# Reading a nanobody interface against holo-[acyl-carrier-protein] synthase

Our starting design is a 119-residue nanobody, modelled with its CDR3 loop lying against the β-strands and a neighbouring helix of holo-[acyl-carrier-protein] synthase from Pseudomonadota. Every structure and binding effect here is a computational prediction, and none was measured.

Target sequence: MIIGLGSDLCNIERIQASLDRFGERFENRVFTDVERAKAARRPFTRAGTYAKRFAAKEAFSKAVGTGFKRGVFMKDIGVVNAPSGAPTLALTGGAAERLAAMIPPGHTAHIHLTLTDDHPWAQAFVIIEAIKD

Starting nanobody: QLQLVESGGGLVQPGGSLRLSCEASGFDFRLLYPGWYRQAPGKQRELVAFIFTDGGLLYADSVKGRFTISRDNAKNTVYLQMNSLRPEDTAIYYCAAIAVIPGRLKGYWGKGTPVTVSS

Predicted structure:
Amino acid sequence: MIIGLGSDLCNIERIQASLDRFGERFENRVFTDVERAKAARRPFTRAGTYAKRFAAKEAFSKAVGTGFKRGVFMKDIGVVNAPSGAPTLALTGGAAERLAAMIPPGHTAHIHLTLTDDHPWAQAFVIIEAIKD
Amino acid sequence: QLQLVESGGGLVQPGGSLRLSCEASGFDFRLLYPGWYRQAPGKQRELVAFIFTDGGLLYADSVKGRFTISRDNAKNTVYLQMNSLRPEDTAIYYCAAIAVIPGRLKGYWGKGTPVTVSS
Repeated sequence: MIIGLGSDLCNIERIQASLDRFGERFENRVFTDVERAKAARRPFTRAGTYAKRFAAKEAFSKAVGTGFKRGVFMKDIGVVNAPSGAPTLALTGGAAERLAAMIPPGHTAHIHLTLTDDHPWAQAFVIIEAIKD
Repeated sequence: QLQLVESGGGLVQPGGSLRLSCEASGFDFRLLYPGWYRQAPGKQRELVAFIFTDGGLLYADSVKGRFTISRDNAKNTVYLQMNSLRPEDTAIYYCAAIAVIPGRLKGYWGKGTPVTVSS
């Protein structure tokens, strides 16, 4: 059963402005090491890569309904690739706790993520399913 | 299969203390994010305390400064030391553990141990 749904649009130019103004401080506060490594591989599209990750974190926070309060930080919501190559989320800290509280007994949460962009916008969708074990 | 067993609950007077224990079996305890939740009659289950993978701790505002969560990986056990207990702490206390991998999250729950704080 679907237990959460969220989406977000992120302006790539606003991400670029944050990178220009705050540099590594912004990166360290918001993005995981995996996400930073991914963005660094293609400097020309670095802001776009970060914008998609930022949108994914916002989409997840909307899907669970708490935003970034109660110990949920953006760095806790990491975009990674599944073995299939598809993007998904690796959760830590408060994000993992928040999702666990929503799962019915005897179920596993499955997280579905899709990312796209059309400059200047990056977009993410998150669907959270509870699947019976 | 992972099993979580709570103990240490009971009846206590206001201002008293209890120590809850939760023993885990059937899984590599080092891969789990353990915590304590509680449910008072007629209320939803709420977070009490949680241990992150990096050792960071999270407490509900209502228990901060009075409750302490800790873990002993050698004994596969998580503890909740509850001091300065109040009648509003009366609830069933549940041990929880969270297993996380990319794209999936599974929660495990104990059966609960009742705590009653009254005169």

Residues are numbered sequentially along each chain, without an antibody numbering scheme. In CDR3, Gly103 makes backbone-to-backbone hydrogen bonds with target Leu89 and Ile111, and Leu105 does likewise with target Ala109. Nearby, the nanobody's Ile98, Val100, Pro102, Arg104 and Lys106 meet the target's Ala100, Leu91, Val80, His110 and Asp133, respectively.

Outside CDR3, the nanobody's Tyr37, Leu47 and Phe50 gather around target Glu97, while its Tyr33 and Phe52 cover the start of the target helix and the loop leading into it. Each candidate is built on the baseline, the best design so far.

## 1. K106E

Replacing Lys106 with glutamate makes predicted affinity far lower. The lysine forms a salt bridge with target Asp133, whereas the variant has no reliable modelled position on the target. The likely cause is that an attractive charge pair becomes a repulsive one. Lys106 stays.

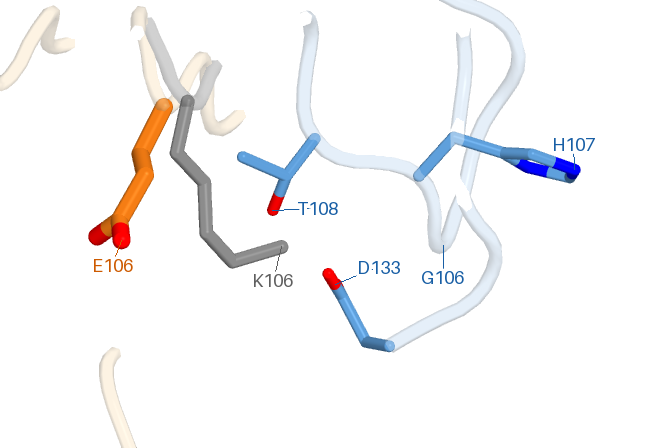
K106E near target His107, Thr108 and Asp133, with the old side chain in gray, the new one in orange and target residues in blue. Each close-up shows one of several predicted models, with close polar atoms joined by dashes; the discussion ignores those that don't recur across predictions.

## 2. R104L and L105Q

This pair is predicted to bind much worse. In the baseline, Arg104 rests on target His110, and Leu105 fits against target Ala96, Leu99 and Ala100. The candidate cannot be placed with confidence. A polar glutamine seems poorly suited to that hydrophobic patch, but either substitution could be responsible, and neither is kept.

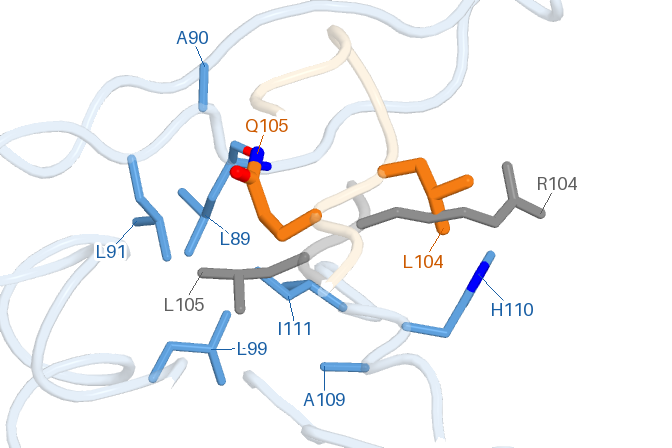
R104L and L105Q beside target Leu91, Leu99, Ala109 and His110.

## 3. G103N

With asparagine in place of Gly103, computed binding goes down sharply. Glycine hydrogen-bonds to the backbone of target Leu89 and Ile111, and no dependable complex emerges after the swap. Having no side chain, glycine can approach closely and adopt unusual backbone angles, either of which may matter here. The baseline stands.

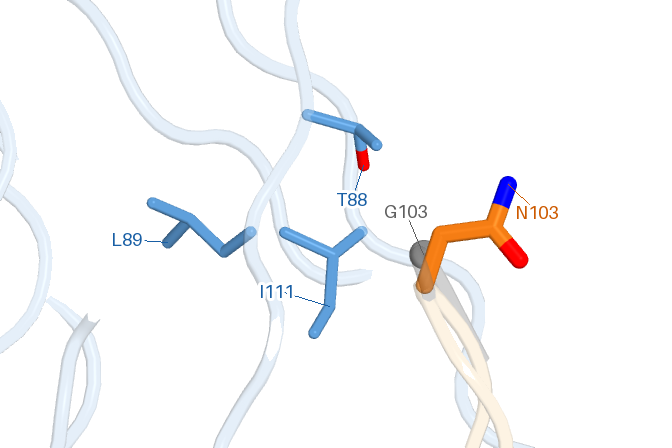
G103N next to target Thr88, Leu89 and Ile111.

## 4. G103I

Isoleucine at the same position is predicted to impair binding severely, and is set aside. The model again settles on no clear arrangement. Since both a polar and a hydrophobic residue fare badly, the trouble beside target Leu89 and Ile111 probably concerns space or backbone shape more than polarity.

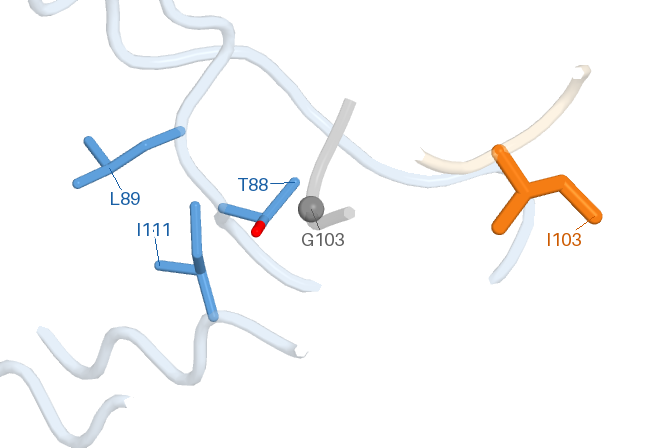
G103I laid onto the baseline pose, with target Thr88, Leu89 and Ile111.

## 5. L105W

Changing Leu105 to tryptophan has a strongly negative predicted effect. Leucine touches the target helix while its backbone bonds to target Ala109, but the variant's placement is uncertain. Tryptophan is also hydrophobic, so its bulk is the likelier problem: the large ring may hold the two backbones apart. The starting design remains the baseline.

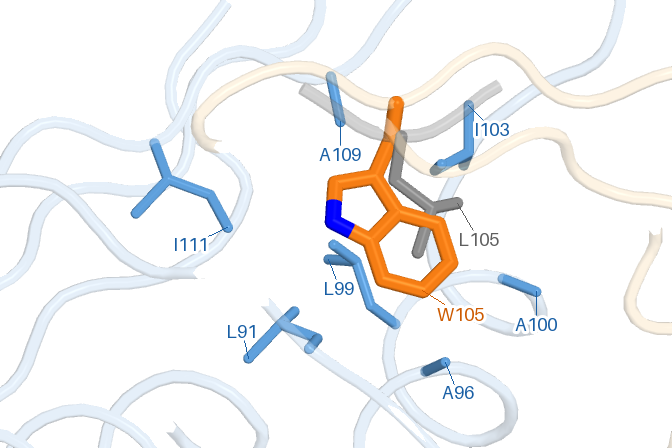
L105W among target Ala96, Leu99, Ala100, Ile103 and Ala109.

## 6. V100T and L105P

Predicted affinity is much lower with these substitutions, so both are dropped. No trustworthy pose is available, but chemistry offers two suspects. Threonine adds a hydroxyl where the nanobody's Val100 meets target Leu91. Proline restricts the loop and lacks an amide hydrogen, which could upset the backbone pairing with target Ala109.

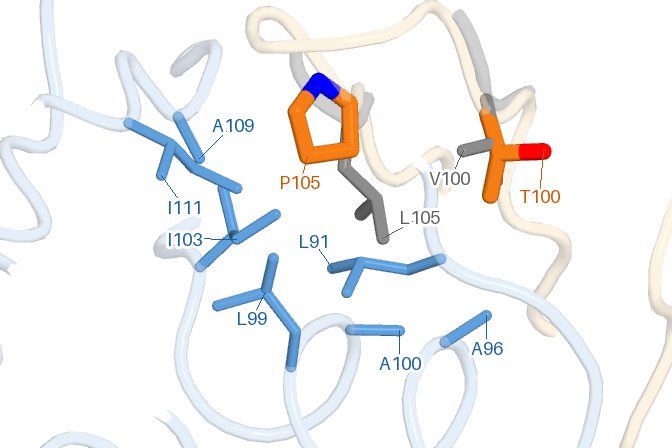
V100T and L105P with target Leu91, Leu99, Ala100 and Ala109.

## 7. A99H and L105V

This combination is predicted to bind far better, and it becomes the baseline. Nanobody position 99 makes no consistent target contact as either alanine or histidine. Val105 keeps the backbone bond to target Ala109 and the packing against target Leu99 and Ala100, but no longer reaches Ala96.

These contacts do not explain so large a gain. Valine favors extended backbones and may steady the pairing, while histidine could influence the loop's shape. Neither is tested alone, so the credit belongs to the pair.

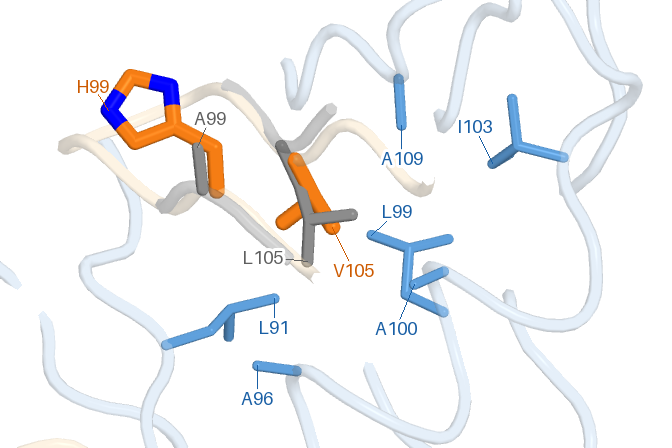
A99H and L105V, shown with target Ala96, Leu99, Ala100 and Ala109.

## 8. F50V and G103R

Computed binding goes down steeply when these two are added, and neither carries forward. Arg103 retains the backbone bonds to target Leu89 and Ile111 and reaches Thr88, but Val50 only grazes target Glu97, which phenylalanine packs against.

Elsewhere, the nanobody's Tyr33 gains packing and a hydrogen bond with target Gly93, and its Val100 meets target Ala96. Its Arg104, however, loses a hydrogen bond that the new baseline makes to target His110. Lost aromatic packing, strain around Arg103 or both may outweigh the added contacts.

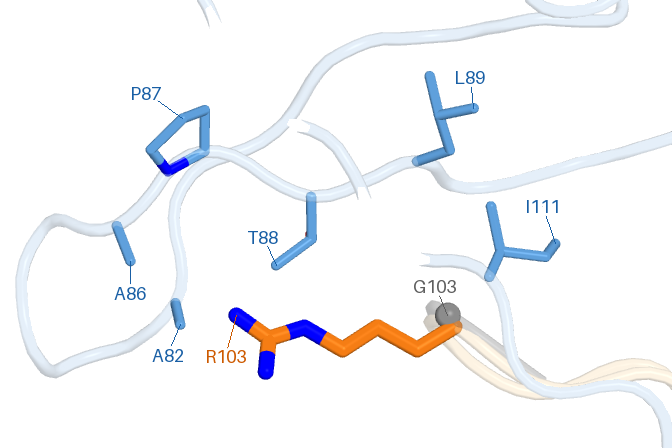
G103R near target Pro87, Thr88, Leu89 and Ile111.

## 9. R104L and V105N

The predicted effect of this pair is large and negative, leaving the baseline as it is. Arg104 normally lies against target Thr108 and hydrogen-bonds to His110, while Val105 covers target Leu99 and Ala100. The candidate has no convincing bound pose. As in candidate 2, arginine is lost just as position 105 turns polar, so the two effects cannot be separated.

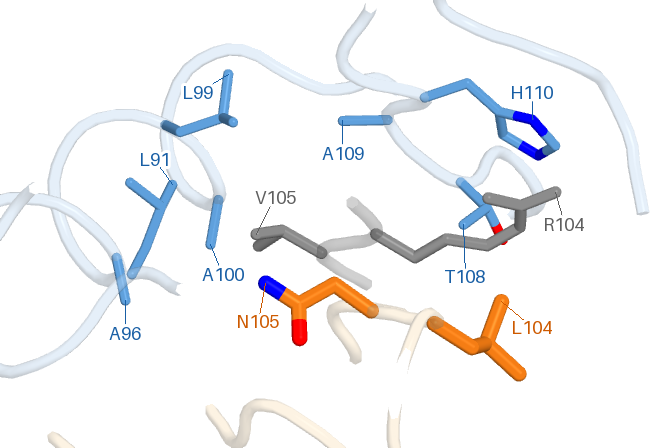
R104L and V105N overlaid on the baseline pose, with target Leu99, Ala100, Thr108 and His110.

## 10. I98L

Swapping Ile98 for leucine lowers predicted affinity. Both isomers contact target Glu97 and Ala100. Further along the loop, nanobody Val100 picks up target Ala96, and Arg104 loses touch with target Thr108. Moving the side chain's branch point may therefore shift how CDR3 sits. Isoleucine is retained.

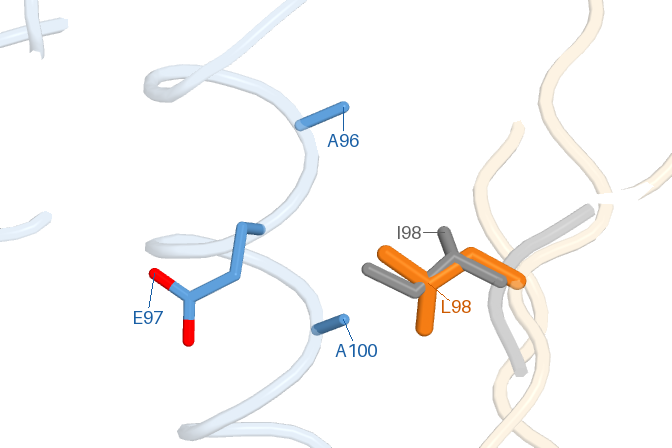
I98L against target Ala96, Glu97 and Ala100.

## 11. I98L and I101T

Combined with I101T, the same leucine is again predicted to bind worse than the baseline. Leu98 still meets target Glu97 and Ala100. Thr101 just brushes target Leu89, where Ile101 has no lasting contact. That light touch apparently does not make up for the leucine, and the pair is discarded.

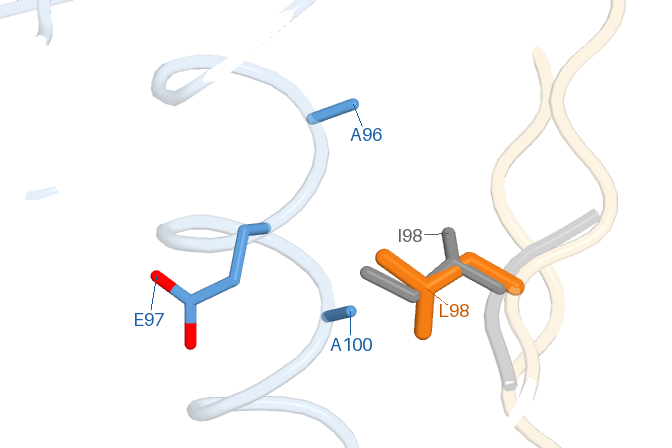
I98L in this candidate, with target Ala96, Glu97 and Ala100.

## 12. G103Q

Glutamine at nanobody position 103 sends computed binding far down. Glycine's backbone pairing with target Leu89 and Ile111 gives way to an ill-defined complex. Even a flexible side chain seems costly at this close approach, so glycine stays.

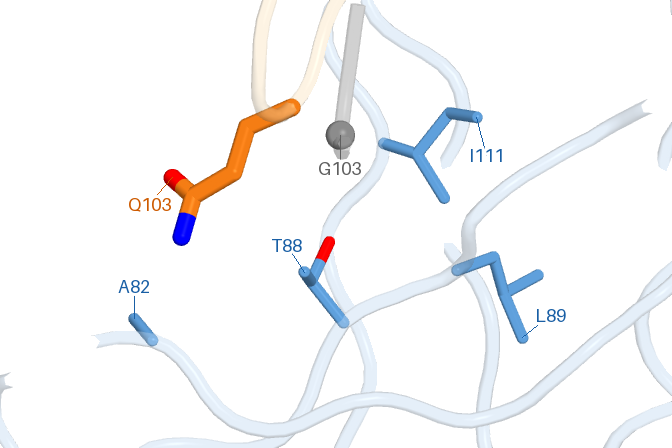
G103Q placed on the baseline pose, near target Ala82, Thr88, Leu89 and Ile111.

## 13. G107L

Replacing Gly107 with leucine is predicted to improve binding. Glycine hardly reaches target Ala100, whereas leucine packs against it, plausibly burying more of the helix's nonpolar surface. Unlike Gly103, this glycine appears to have useful room beside it. Leu107 joins His99 and Val105 in the baseline.

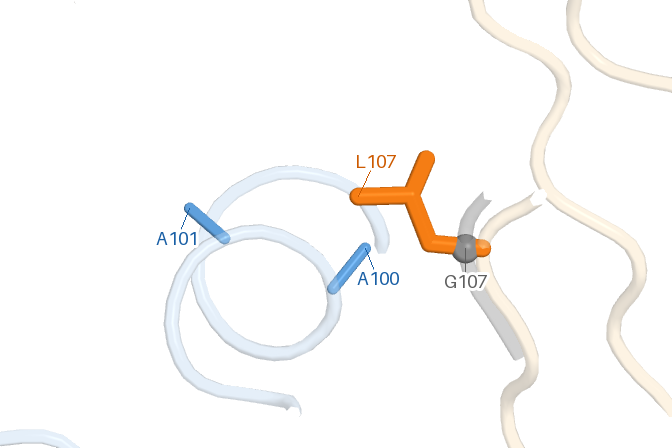
G107L beside target Ala100 and Ala101.

## 14. G103R and R104K

Together these substitutions give far lower predicted affinity, and are rejected. In the baseline, Gly103 bonds to target Leu89 and Ile111, and Arg104 leans on target His110. The candidate's binding mode is unresolved. Lysine preserves the charge, and the earlier single substitutions point toward the loss of glycine, though R104K may contribute.

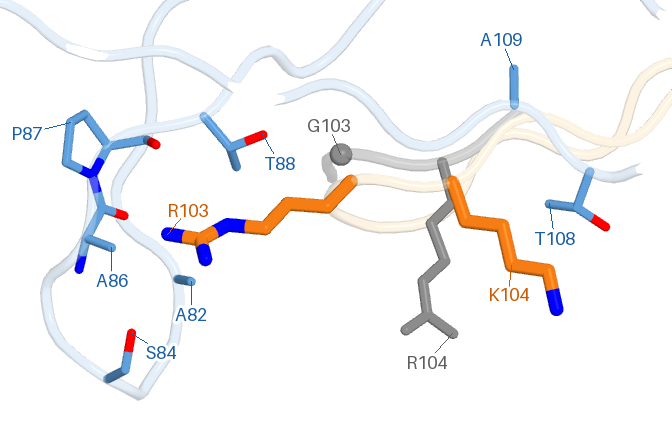
G103R and R104K laid onto the baseline pose, with target Pro87, Thr88, Thr108 and Ala109.

## 15. Y33F and P102L

This candidate is predicted to bind much worse, so the baseline holds. Phe33 touches target Ala96 just as tyrosine does. Leu102 keeps proline's contact with target Val80 and adds Ala82 and Thr88. The contacts alone do not account for the drop. Proline's rigidity may shape the turn before Gly103, or the tyrosine hydroxyl may matter.

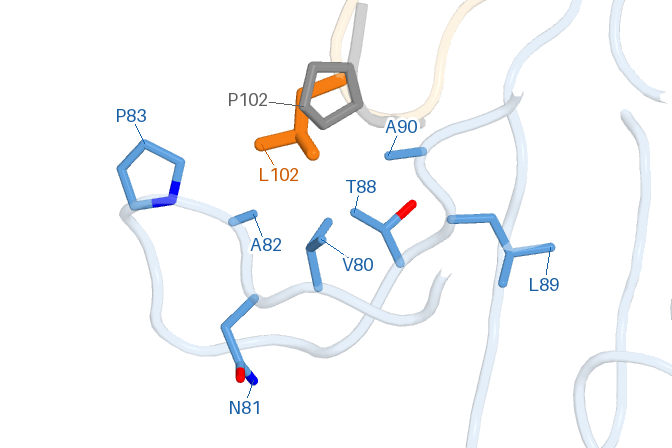
P102L near target Val80, Ala82 and Thr88.

## The resulting design

The best design overall is candidate 13, which carries A99H, L105V and G107L. It is predicted to bind far better than the start, and its interface is modelled with confidence.

Final nanobody: QLQLVESGGGLVQPGGSLRLSCEASGFDFRLLYPGWYRQAPGKQRELVAFIFTDGGLLYADSVKGRFTISRDNAKNTVYLQMNSLRPEDTAIYYCAAIHVIPGRVKLYWGKGTPVTVSS

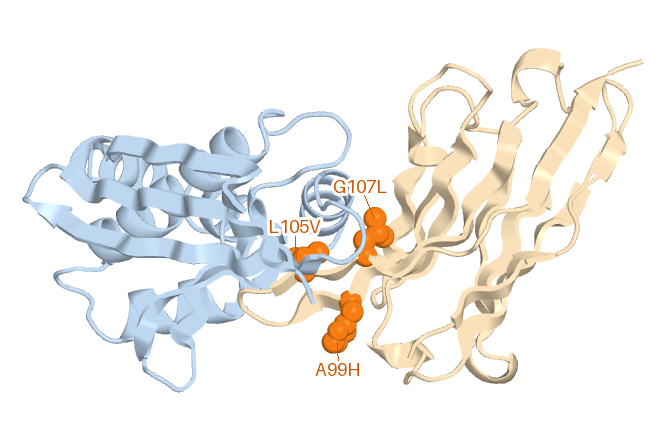
The whole final complex, with the target in pale blue, the nanobody in pale orange and side chains that differ from the start as orange spheres.

## What this target wants from a binder

The predictions favor a CDR3 whose backbone pairs with target Leu89, Ile111 and Ala109. That arrangement works best with glycine at nanobody position 103 and a compact hydrophobic residue at 105, facing target Leu99, Ala100 and Ile103. Valine fills that role in the best design, accompanied by the nanobody's His99.

Around this core, the models prefer the nanobody's Ile98 and Leu107 against target Ala100, and a positive Lys106 opposite target Asp133. The best design also keeps its own Val100, Pro102, Arg104 and Tyr33, plus Tyr37 and Phe50 at target Glu97, although no candidate isolates their contributions.

The predictions argue against a side chain at nanobody position 103, a negative charge at 106, tryptophan at 105 and leucine at 98. Polar residues and proline at 105 also look risky, though that evidence comes only from paired substitutions.